# Reading a minibinder's interface with an NTP transferase domain

The target is an NTP transferase domain-containing protein from Actinomycetota: MQVGLILAAGSGSRMGRPKATIEINGERLVDRAVSIFHEAGIKNVYVVLGAWQGSVPDAHVVNNPDWESGMGSSLITGLKSISENPENSEVVISLVDLPGMTAAAIRKISEAPQEIVVGQFAGKPGHPVKFARKHWQPIIESTSGDAGARNYLKWRDDVFLIELRDLATGNDVDTQADLDSFSGQI

The starting design is a 74-residue helical minibinder: MKLTKEELRKRIKEIVRVAAIYEEKDVEERVEAFEKVFEKFTKRKKKEVKNGLYSRKLFLELLEEVREAAEKLR

This is the structural model for those sequences.
Amino acid sequence: MQVGLILAAGSGSRMGRPKATIEINGERLVDRAVSIFHEAGIKNVYVVLGAWQGSVPDAHVVNNPDWESGMGSSLITGLKSISENPENSEVVISLVDLPGMTAAAIRKISEAPQEIVVGQFAGKPGHPVKFARKHWQPIIESTSGDAGARNYLKWRDDVFLIELRDLATGNDVDTQADLDSFSGQI
Amino acid sequence: MKLTKEELRKRIKEIVRVAAIYEEKDVEERVEAFEKVFEKFTKRKKKEVKNGLYSRKLFLELLEEVREAAEKLR
């Protein structure tokens, strides 16, 4: 069974509020992210929260009390939570602050047959990423600080990159200017 | 796994590019370092190559030497 994992624990310090709660056209970024996974055909979605601890309908909320230590702690918390259900066999991971992400991009990553799949945008690796279950514990063991899964991924001979520039944009929202720019495109 | 010299070069080069990107390092510099390691490795391992094909063992040995060379570049 494929599951979705959305990392949404950050405080949004440069925005002055948790990124999960930021709205585009009246919709919170966290709700948009969950909806995109559902549209891609991934029914079971986990959301890792931290700085903000609110309600996310239609998702499994996982709270990360260690969110201040970096994104790595949120990844670890999410992977541990999805590991508790033995029927979970693959995870597709994305970030809450990618408003240009699309169901088509998620689907292309999710449908790839490889065990480790990484989306890239004009050659720059980013999200979504997919990991088969056998990789979850090694990622947990190798993840620290803000590196996320990068330490696990580098120097491997089995990482499959998929170019996504025709399906989505991988830009994050980090400032009000970013948000204003993206809102104009919708 | 059995690879020709050209297939081995191509495959290791791709791994170097992926690692450099994730490390946010100069990709061209890392690829140049790889080429130096590759030439030395293939000369040193010439007697271990059978029928022009590199085994998975030789592939993994080369990857480790490439990784070590990349660490020295910081």
């Amino acid at each position: 069974m494929q599951v979705g994992l959305i990392l949404a624990a950050g405080s949004g310090s440069r925005m002055g509020r948790p990124k999960a709660t930021i709205e585009i056209n009246g919709e919170r970024l966290v709700d948009r992210a969950v909806s995109i996974f559902h549209e891609a055909g991934i029914k079971n979605v986990y959301v890792v929260l931290g700085a903000w601890q609110g309600s996310v309908p239609d998702a499994h909320v996982v709270n990360n009390p260690d969110w201040e230590s970096g994104m790595g702690s949120s990844l670890i918390t999410g992977l541990k939570s999805i590991s508790e259900n033995p029927e979970n066999s693959e995870v597709v991971i994305s970030l809450v602050d990618l408003p240009g992400m699309t169901a088509a991009a998620i689907r292309k990553i999710s449908e790839a047959p490889q065990e480790i799949v990484v989306g890239q945008f004009a050659g720059k690796p980013g999200h979504p990423v997919k990991f088969a279950r056998k990789h979850w514990q090694p990622i947990i063991e190798s993840t620290s600080g803000d590196a996320g899964a990068r330490n696990y991924l580098k120097w491997r001979d089995d990482v499959f990159l998929i170019e996504l520039r025709d399906l989505a944009t991988g830009n994050d929202v980090d400032t009000q200017a970013d948000l204003d720019s993206f809102s104009g495109q919708i | 796994m059995k690879l020709t010299k050209e297939e081995l070069r191509k495959r290791i080069k791709e791994i170097v590019r992926v690692a450099a990107i994730y490390e946010e390092k100069d990709v061209e510099e890392r690829v140049e370092a790889f080429e130096k390691v590759f030439e030395k490795f293939t000369k040193r391992k010439k007697k271990e190559v059978k029928n022009g094909l590199y085994s998975r063992k030789l592939f993994l040995e080369l990857l480790e030497e490439v990784r070590e060379a990349a660490e020295k570049l910081r």

The site consists mostly of target loops. Trp155 offers a broad aromatic ring, Val118, Pro125, Leu153 and Leu161 add nonpolar surface, and Arg150, Lys154 and Asp157 supply charge.

From the binder's first helix, Tyr22 lies against target Val118, Pro125, Arg150 and Leu153. Binder Glu23 and Glu24 form salt bridges with target Lys154 and Arg150, respectively, while the first and third helices share contact with Trp155.

Structures and outcomes here are computed, not measured: each effect on binding reflects how a predictive model rates the interface. Each step applies several binder swaps together to the current lead, the best design so far.

## Step 1: p.Tyr22Thr/p.Arg67Pro/p.Glu71Leu

What happens when the first helix trades tyrosine for threonine and the third takes proline and leucine?

Prediction: The design ranks far worse than the start. No reliable pose emerges, so only the old contacts can guide us. Threonine probably cannot cover the target patch from Val118 to Leu153 as Tyr22 does. Proline replaces an arginine resting on target Trp155 and, lacking a backbone NH, may disrupt the helix.

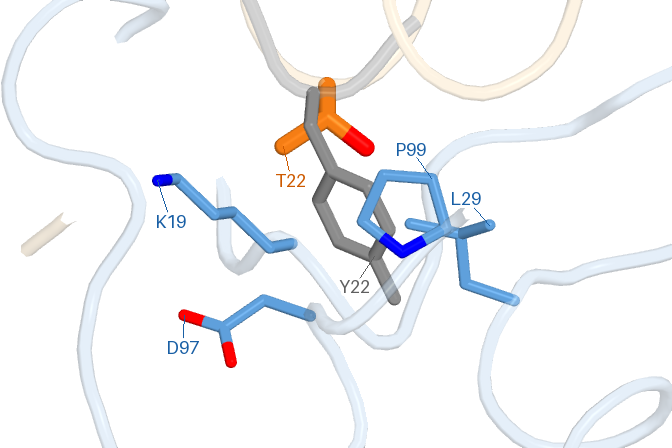
p.Tyr22Thr with target Lys19, Leu29, Asp97 and Pro99, the old binder overlaid on the new pose; old side chains are gray, new ones orange and target residues blue. Only one of the repeated predictions is pictured each time, with dashes for its possible hydrogen bonds; the discussion ignores those that don't recur across predictions.

## Step 2: p.Ala19Asp/p.Ile21Met/p.Arg56His

How do aspartate and methionine in the first helix fare alongside histidine in the third?

Prediction: Together they rank far worse, and the binder's placement is uncertain. Originally, Ala19 meets target Trp155, Ile21 meets Pro125, and Arg56 grazes Asp157. Burying an aspartate's charge against the tryptophan ring is one plausible cost.

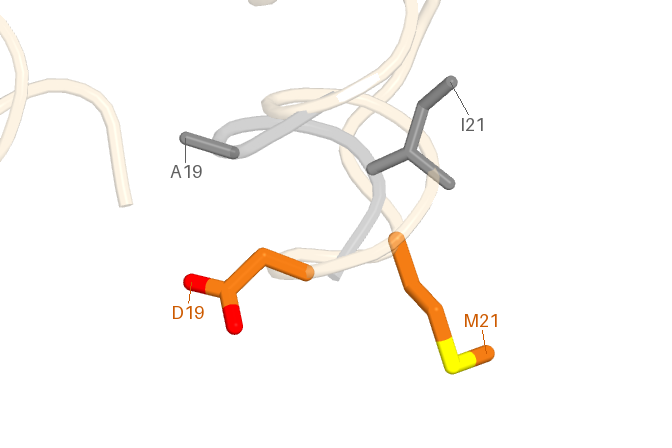
p.Ala19Asp/p.Ile21Met, with the old binder overlaid on the new pose and no target residue near enough to draw.

## Step 3: p.Ile15Ala/p.Glu23His/p.Arg67Pro

What follows from shortening position 15, putting histidine at 23 and placing proline at 67?

Prediction: This variant ranks far worse, with no dependable pose. All three original residues contact target Trp155, Glu23 through a hydrogen bond. Alanine offers less packing surface, histidine cannot replace the salt bridge to target Lys154, and proline may distort the third helix.

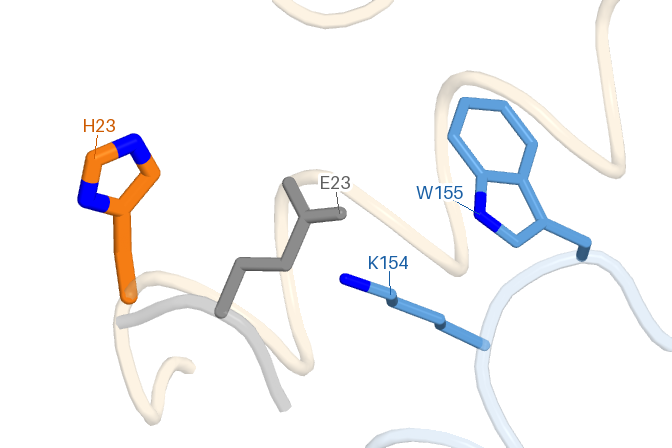
p.Glu23His beside target Lys154 and Trp155.

## Step 4: p.Leu60Phe/p.Val66Trp/p.Glu71Leu

How does the third helix respond to two aromatic rings and a leucine?

Prediction: The result ranks far worse and cannot be placed with confidence. In the start, Val66 sits against target Trp155, Leu60 brushes Asp157, and Glu71 has no stable partner. A bulky tryptophan at 66 may crowd the target's own.

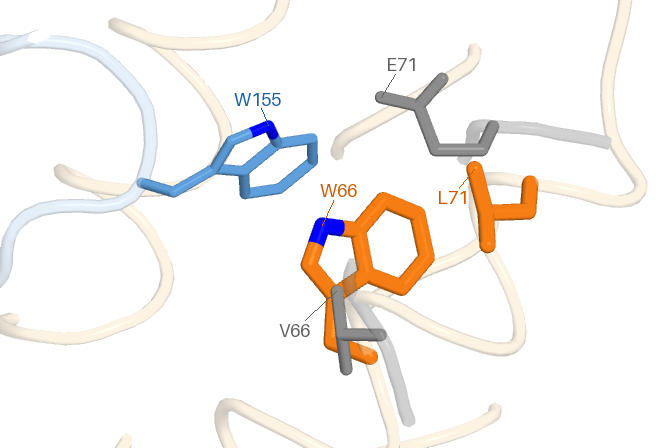
p.Val66Trp/p.Glu71Leu with target Trp155.

## Step 5: p.Ala19Leu/p.Leu63Lys/p.Arg67Leu

What if leucine enters positions 19 and 67 while lysine takes 63?

Prediction: The combination ranks far worse, its pose unresolved. Binder Ala19 and Arg67 originally lie against target Trp155, with Leu63 at the fringe. Extra bulk at 19 or a new charge at 63 could disturb the ring's seat.

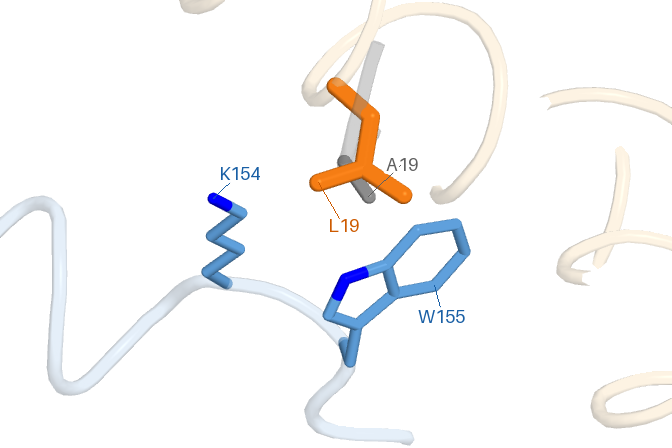
p.Ala19Leu near target Lys154 and Trp155.

## Step 6: p.Glu23Gln/p.Glu24Tyr/p.Arg67Leu

What comes of replacing three charged side chains with neutral ones?

Prediction: Against the start, this ranks far worse, and no trustworthy pose results. Neither glutamine nor tyrosine can reproduce the glutamates' salt bridges to target Lys154 and Arg150. Lost charge pairing is a reasonable explanation, though replacing Arg67 beside target Trp155 may contribute.

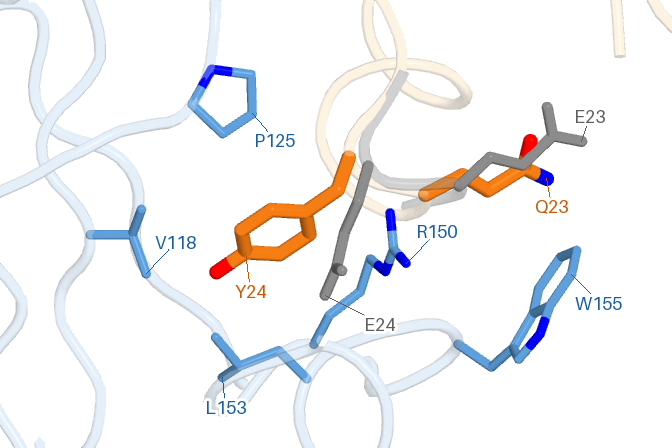
p.Glu23Gln/p.Glu24Tyr with target Pro125, Arg150, Leu153 and Trp155, the old binder overlaid on the new pose.

## Step 7: p.Ile21Tyr/p.Leu60Lys/p.Arg67Lys

Where do a tyrosine in the first helix and two lysines in the third leave the design?

Prediction: It ranks far better and becomes the current lead, carrying all three swaps forward. Ile21 touches only target Pro125, whereas Tyr21 also reaches Lys124. Lys60 still just brushes target Asp157, and Lys67 keeps the contact with Trp155. Elsewhere, binder Glu14, Val16 and Tyr22 gain contacts with target Leu161, Trp155 and Lys154, respectively.

Aromatic rings pack well against proline and lysine's hydrocarbon stem, so Tyr21 is a plausible contributor, although its effect is not isolated.

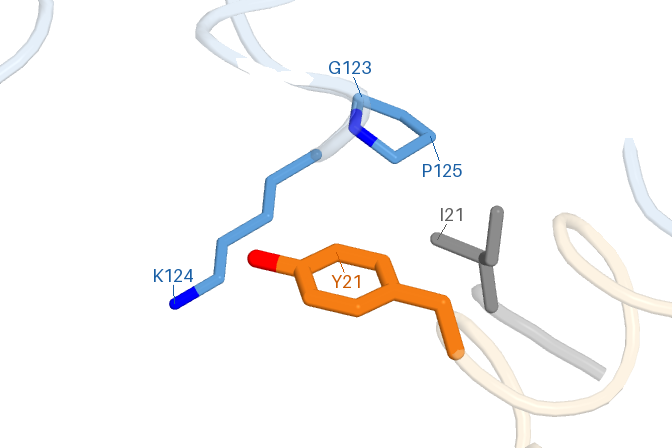
p.Ile21Tyr beside target Gly123, Lys124 and Pro125.

## Step 8: p.Ala19Ser/p.Arg30Tyr/p.Glu64Lys

What do serine, tyrosine and lysine do when placed one in each helix?

Prediction: The trio ranks better, and all three enter the current lead. Ser19 preserves alanine's packing against target Trp155 and adds a hydrogen bond to its backbone. Tyr30 reaches the same tryptophan from the second helix, where arginine makes no lasting contact. Position 64 has no steady target partner either way. Fuller enclosure of Trp155 may explain the gain.

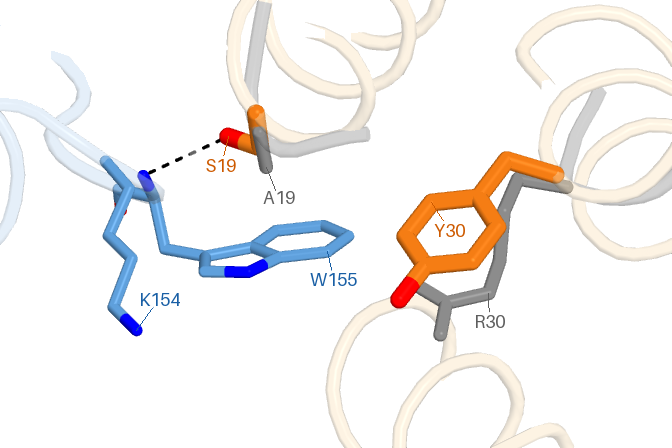
p.Ala19Ser/p.Arg30Tyr with target Lys154 and Trp155.

## Step 9: p.Arg17Leu/p.Glu23Trp/p.Lys67Ile

How does the current lead fare when three charges give way to hydrophobic side chains?

Prediction: The variant ranks far worse. Leu17 trades arginine's hydrogen bond to the target Gly123 backbone for contact with Leu161. Trp23 bonds to the target Arg150 backbone and touches Asn151 and Lys154, but gives up glutamate's salt bridge and its bond to Trp155. Ile67 stays on Trp155. Binder Glu24 also loses its salt bridge, so weakened charge pairing may outweigh the new contacts.

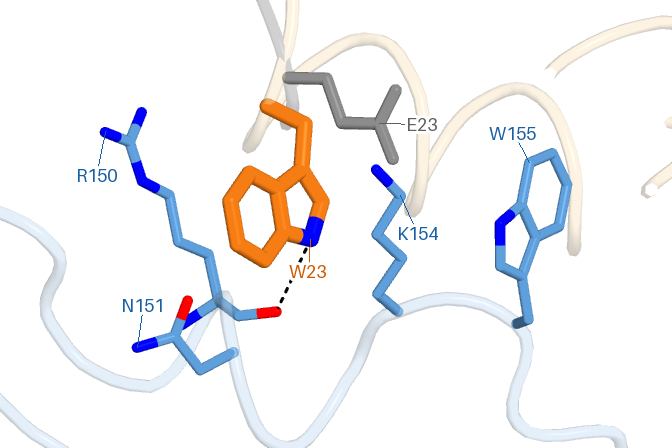
p.Glu23Trp among target Arg150, Asn151, Lys154 and Trp155.

## Step 10: p.Ser19Asn/p.Tyr21Trp/p.Tyr22Val

What if positions 19 and 21 grow while 22 shrinks?

Prediction: This arrangement ranks far worse. Asn19 still bonds to target Trp155, and Trp21 spreads over Val118, Pro125 and Gly126. Val22 keeps target Arg150 and Leu153 but misses Pro125 and Lys154. Binder Glu23 and Tyr30 lose their hold on Trp155, suggesting an unfavorable shift across the interface.

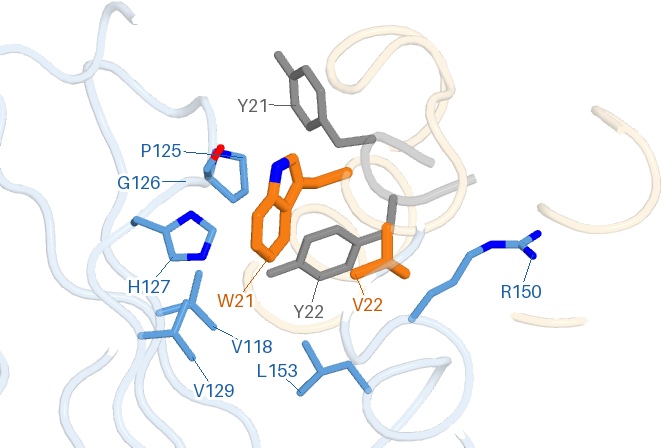
p.Tyr21Trp/p.Tyr22Val with target Val118, Pro125, Gly126, Arg150 and Leu153.

## Step 11: p.Arg17Lys/p.Tyr22Asn/p.Phe59Leu

What is the effect of removing two aromatic rings and exchanging arginine for lysine?

Prediction: The design ranks far worse. Asn22 retains only target Arg150 from tyrosine's broad footprint, Lys17 loses the bond to Gly123, and Leu59 scarcely reaches Asp157. All three positions lose contact, and a new salt bridge from binder Arg56 to target Asp157 apparently cannot compensate.

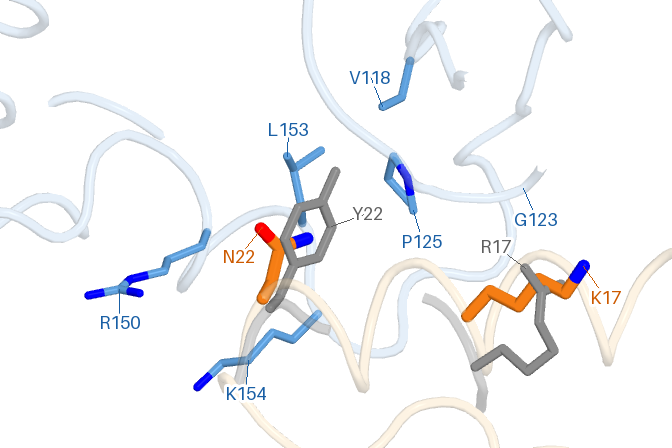
p.Arg17Lys/p.Tyr22Asn with target Gly123, Pro125, Arg150, Leu153 and Lys154.

## Step 12: p.Ser19Ala/p.Lys60Gln/p.Val66Ala

How do alanines at 19 and 66 compare, with glutamine at 60?

Prediction: They rank about the same, and the current lead stays. Ala19 touches target Trp155 without serine's hydrogen bond, while Ala66 hardly reaches it. Lys60, which forms a salt bridge with target Asp157 in the current lead, gives way to a hydrogen-bonding glutamine. These details seem dispensable, hinting that Tyr30 matters more than Ser19 in step 8.

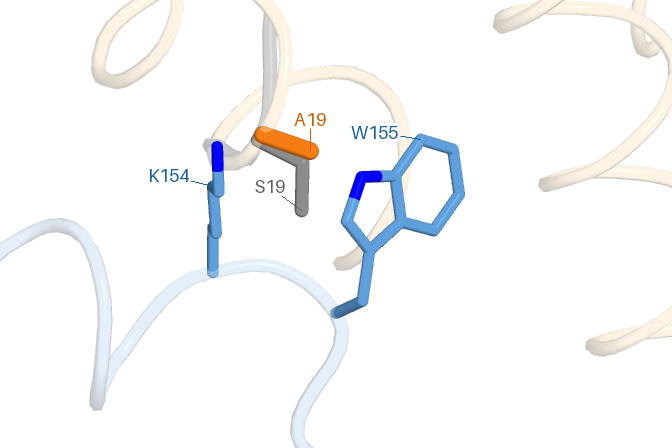
p.Ser19Ala next to target Lys154 and Trp155.

## Step 13: p.Glu14Arg/p.Ser19Pro/p.Tyr21Trp

What happens when the first helix takes a charge reversal, a proline and a larger ring?

Prediction: The binder ranks far worse and finds no convincing pose. In the current lead, Glu14 meets target Leu161, Ser19 meets Trp155, and Tyr21 covers Lys124 and Pro125. Proline may bend the helix that presents all three.

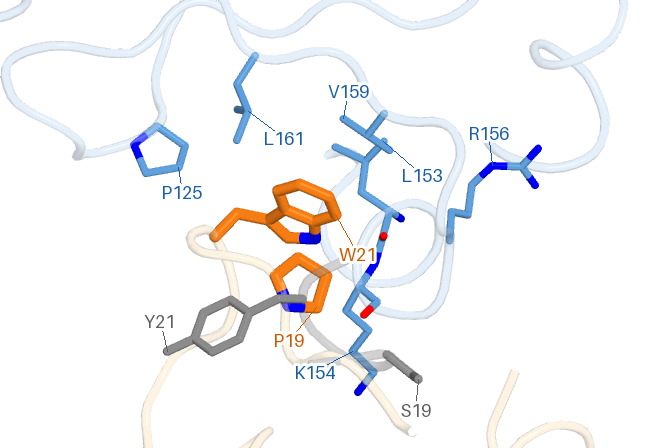
p.Ser19Pro/p.Tyr21Trp with target Pro125, Leu153, Lys154 and Leu161, the old binder overlaid on the new pose.

## Step 14: p.Glu14Asp/p.Arg17Leu/p.Tyr22Asn

Where do three shorter side chains along the first helix place the design?

Prediction: It ranks far worse than the current lead. Asp14 keeps target Leu161, and Leu17 joins it there, abandoning Gly123. Asn22 again holds only target Arg150. As in step 11, a small polar residue seems a poor substitute for the ring, though both steps also alter Arg17.

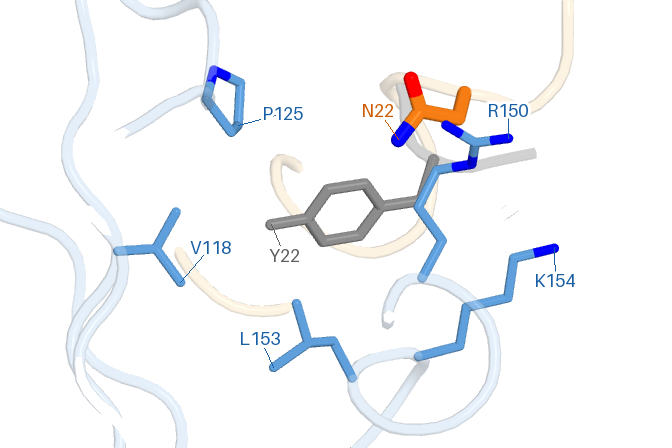
p.Tyr22Asn amid target Val118, Pro125, Arg150, Leu153 and Lys154.

## Step 15: p.Ser19Phe/p.Tyr21Val/p.Tyr30Ile

What if position 19 gains a ring while 21 and 30 become branched and aliphatic?

Prediction: These swaps rank far worse. Phe19 touches target Trp155 and Val21 keeps Lys124 and Pro125, but Ile30 loses the tryptophan. Binder Glu23 no longer bonds to Trp155, and Glu24 loses its salt bridge to Arg150. Phenylalanine's bulk may push these partners apart.

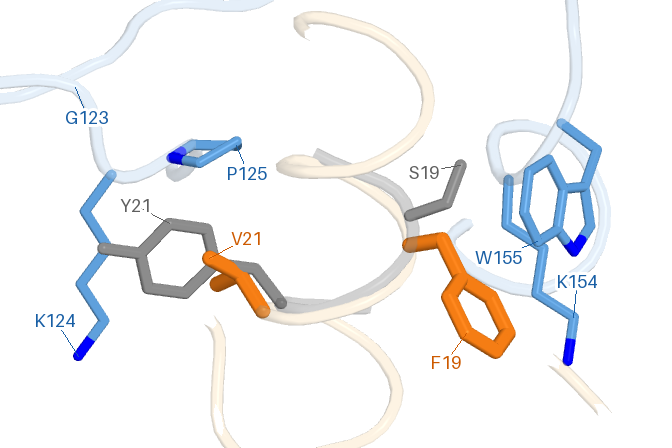
p.Ser19Phe/p.Tyr21Val with target Gly123, Lys124, Pro125, Lys154 and Trp155.

## Step 16: p.Arg56Lys/p.Val66Leu/p.Ala70Val

How do three conservative swaps in the third helix play out?

Prediction: The set ranks worse. Position 56 has no steady target contact before or after, and 66 and 70 both remain against target Trp155. The contacts do not explain the drop, though the larger side chains might crowd the ring.

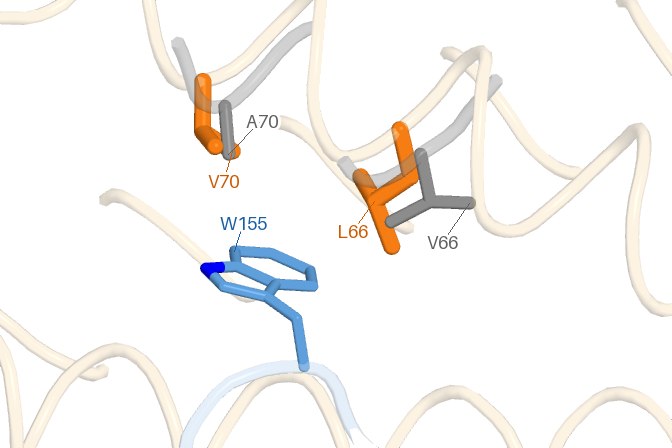
p.Val66Leu/p.Ala70Val beside target Trp155.

## Step 17: p.Val18Tyr/p.Tyr30Lys/p.Lys67Ile

What results from tyrosine at 18, lysine at 30 and isoleucine at 67?

Prediction: This version ranks worse. Tyr18 keeps target Leu161 while adding Val159 and a hydrogen bond to the Arg156 backbone. Ile67 still meets target Trp155, but binder positions 30 and 63 both lose it. Uncovering the tryptophan plausibly costs more than Tyr18 supplies.

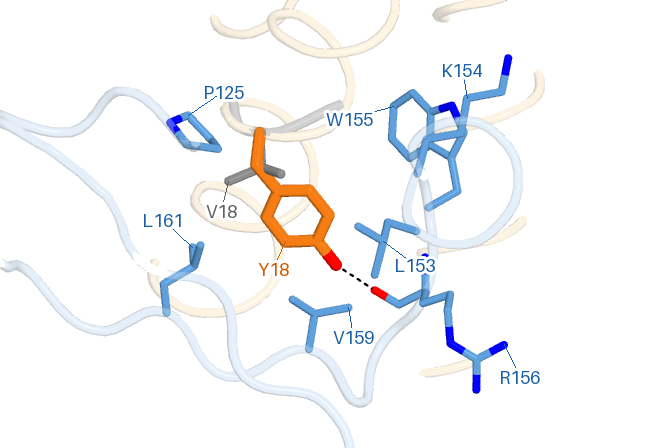
p.Val18Tyr with target Trp155, Arg156, Val159 and Leu161.

## Step 18: p.Val18Ile/p.Tyr21Asn/p.Tyr22Phe

What happens when the neighboring tyrosines become asparagine and phenylalanine, with isoleucine at 18?

Prediction: The design ranks worse. Ile18 stays on target Leu161, and Phe22 preserves tyrosine's packing partners. Asn21 keeps target Pro125 but loses Lys124. That loss is the visible suspect, although the missing hydroxyl at 22 could also matter.

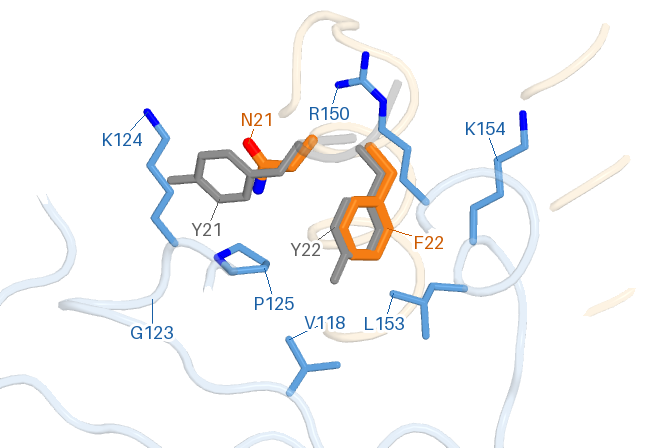
p.Tyr21Asn/p.Tyr22Phe with target Lys124, Pro125, Arg150, Leu153 and Lys154.

## What this target wants from a binder

The best design comes from step 8, carries p.Ala19Ser/p.Ile21Tyr/p.Arg30Tyr/p.Leu60Lys/p.Glu64Lys/p.Arg67Lys, and ranks far better than the start, with a confidently predicted interface: MKLTKEELRKRIKEIVRVSAYYEEKDVEEYVEAFEKVFEKFTKRKKKEVKNGLYSRKLFKELLKEVKEAAEKLR

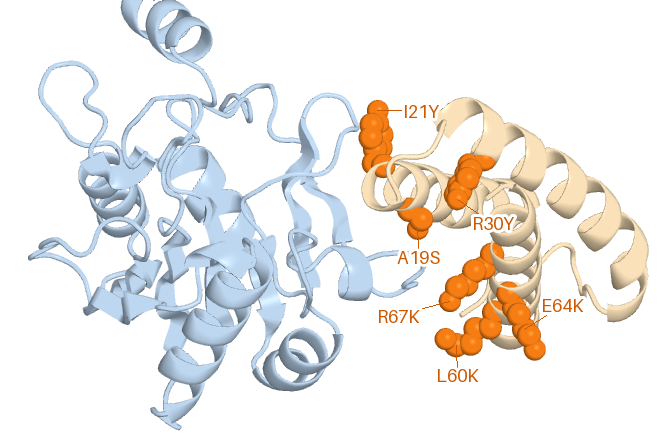
The whole complex, with the target pale blue, the binder pale orange and side chains that differ from the start as orange spheres.

Because swaps come in groups, preferences at single positions are inferences. The predictions favor surrounding target Trp155 from all three binder helices, using Ile15, Val16, Tyr30, Leu63 and Lys67. Their neighbors do best small: serine or alanine at 19, valine or alanine at 66, and alanine at 70.

They also favor tyrosines at binder positions 21 and 22, which together cover target Lys124, Pro125, Arg150, Leu153 and Lys154. Glutamates at 23 and 24 pair with target Lys154 and Arg150, and binder Arg17 bonds to the target Gly123 backbone.

The predictions disfavor designs that put proline within these helices, add bulk at 19, 66 or 70, shrink the tyrosines or neutralize the paired glutamates. Extra contacts elsewhere do not rescue the variants that give up this central fit.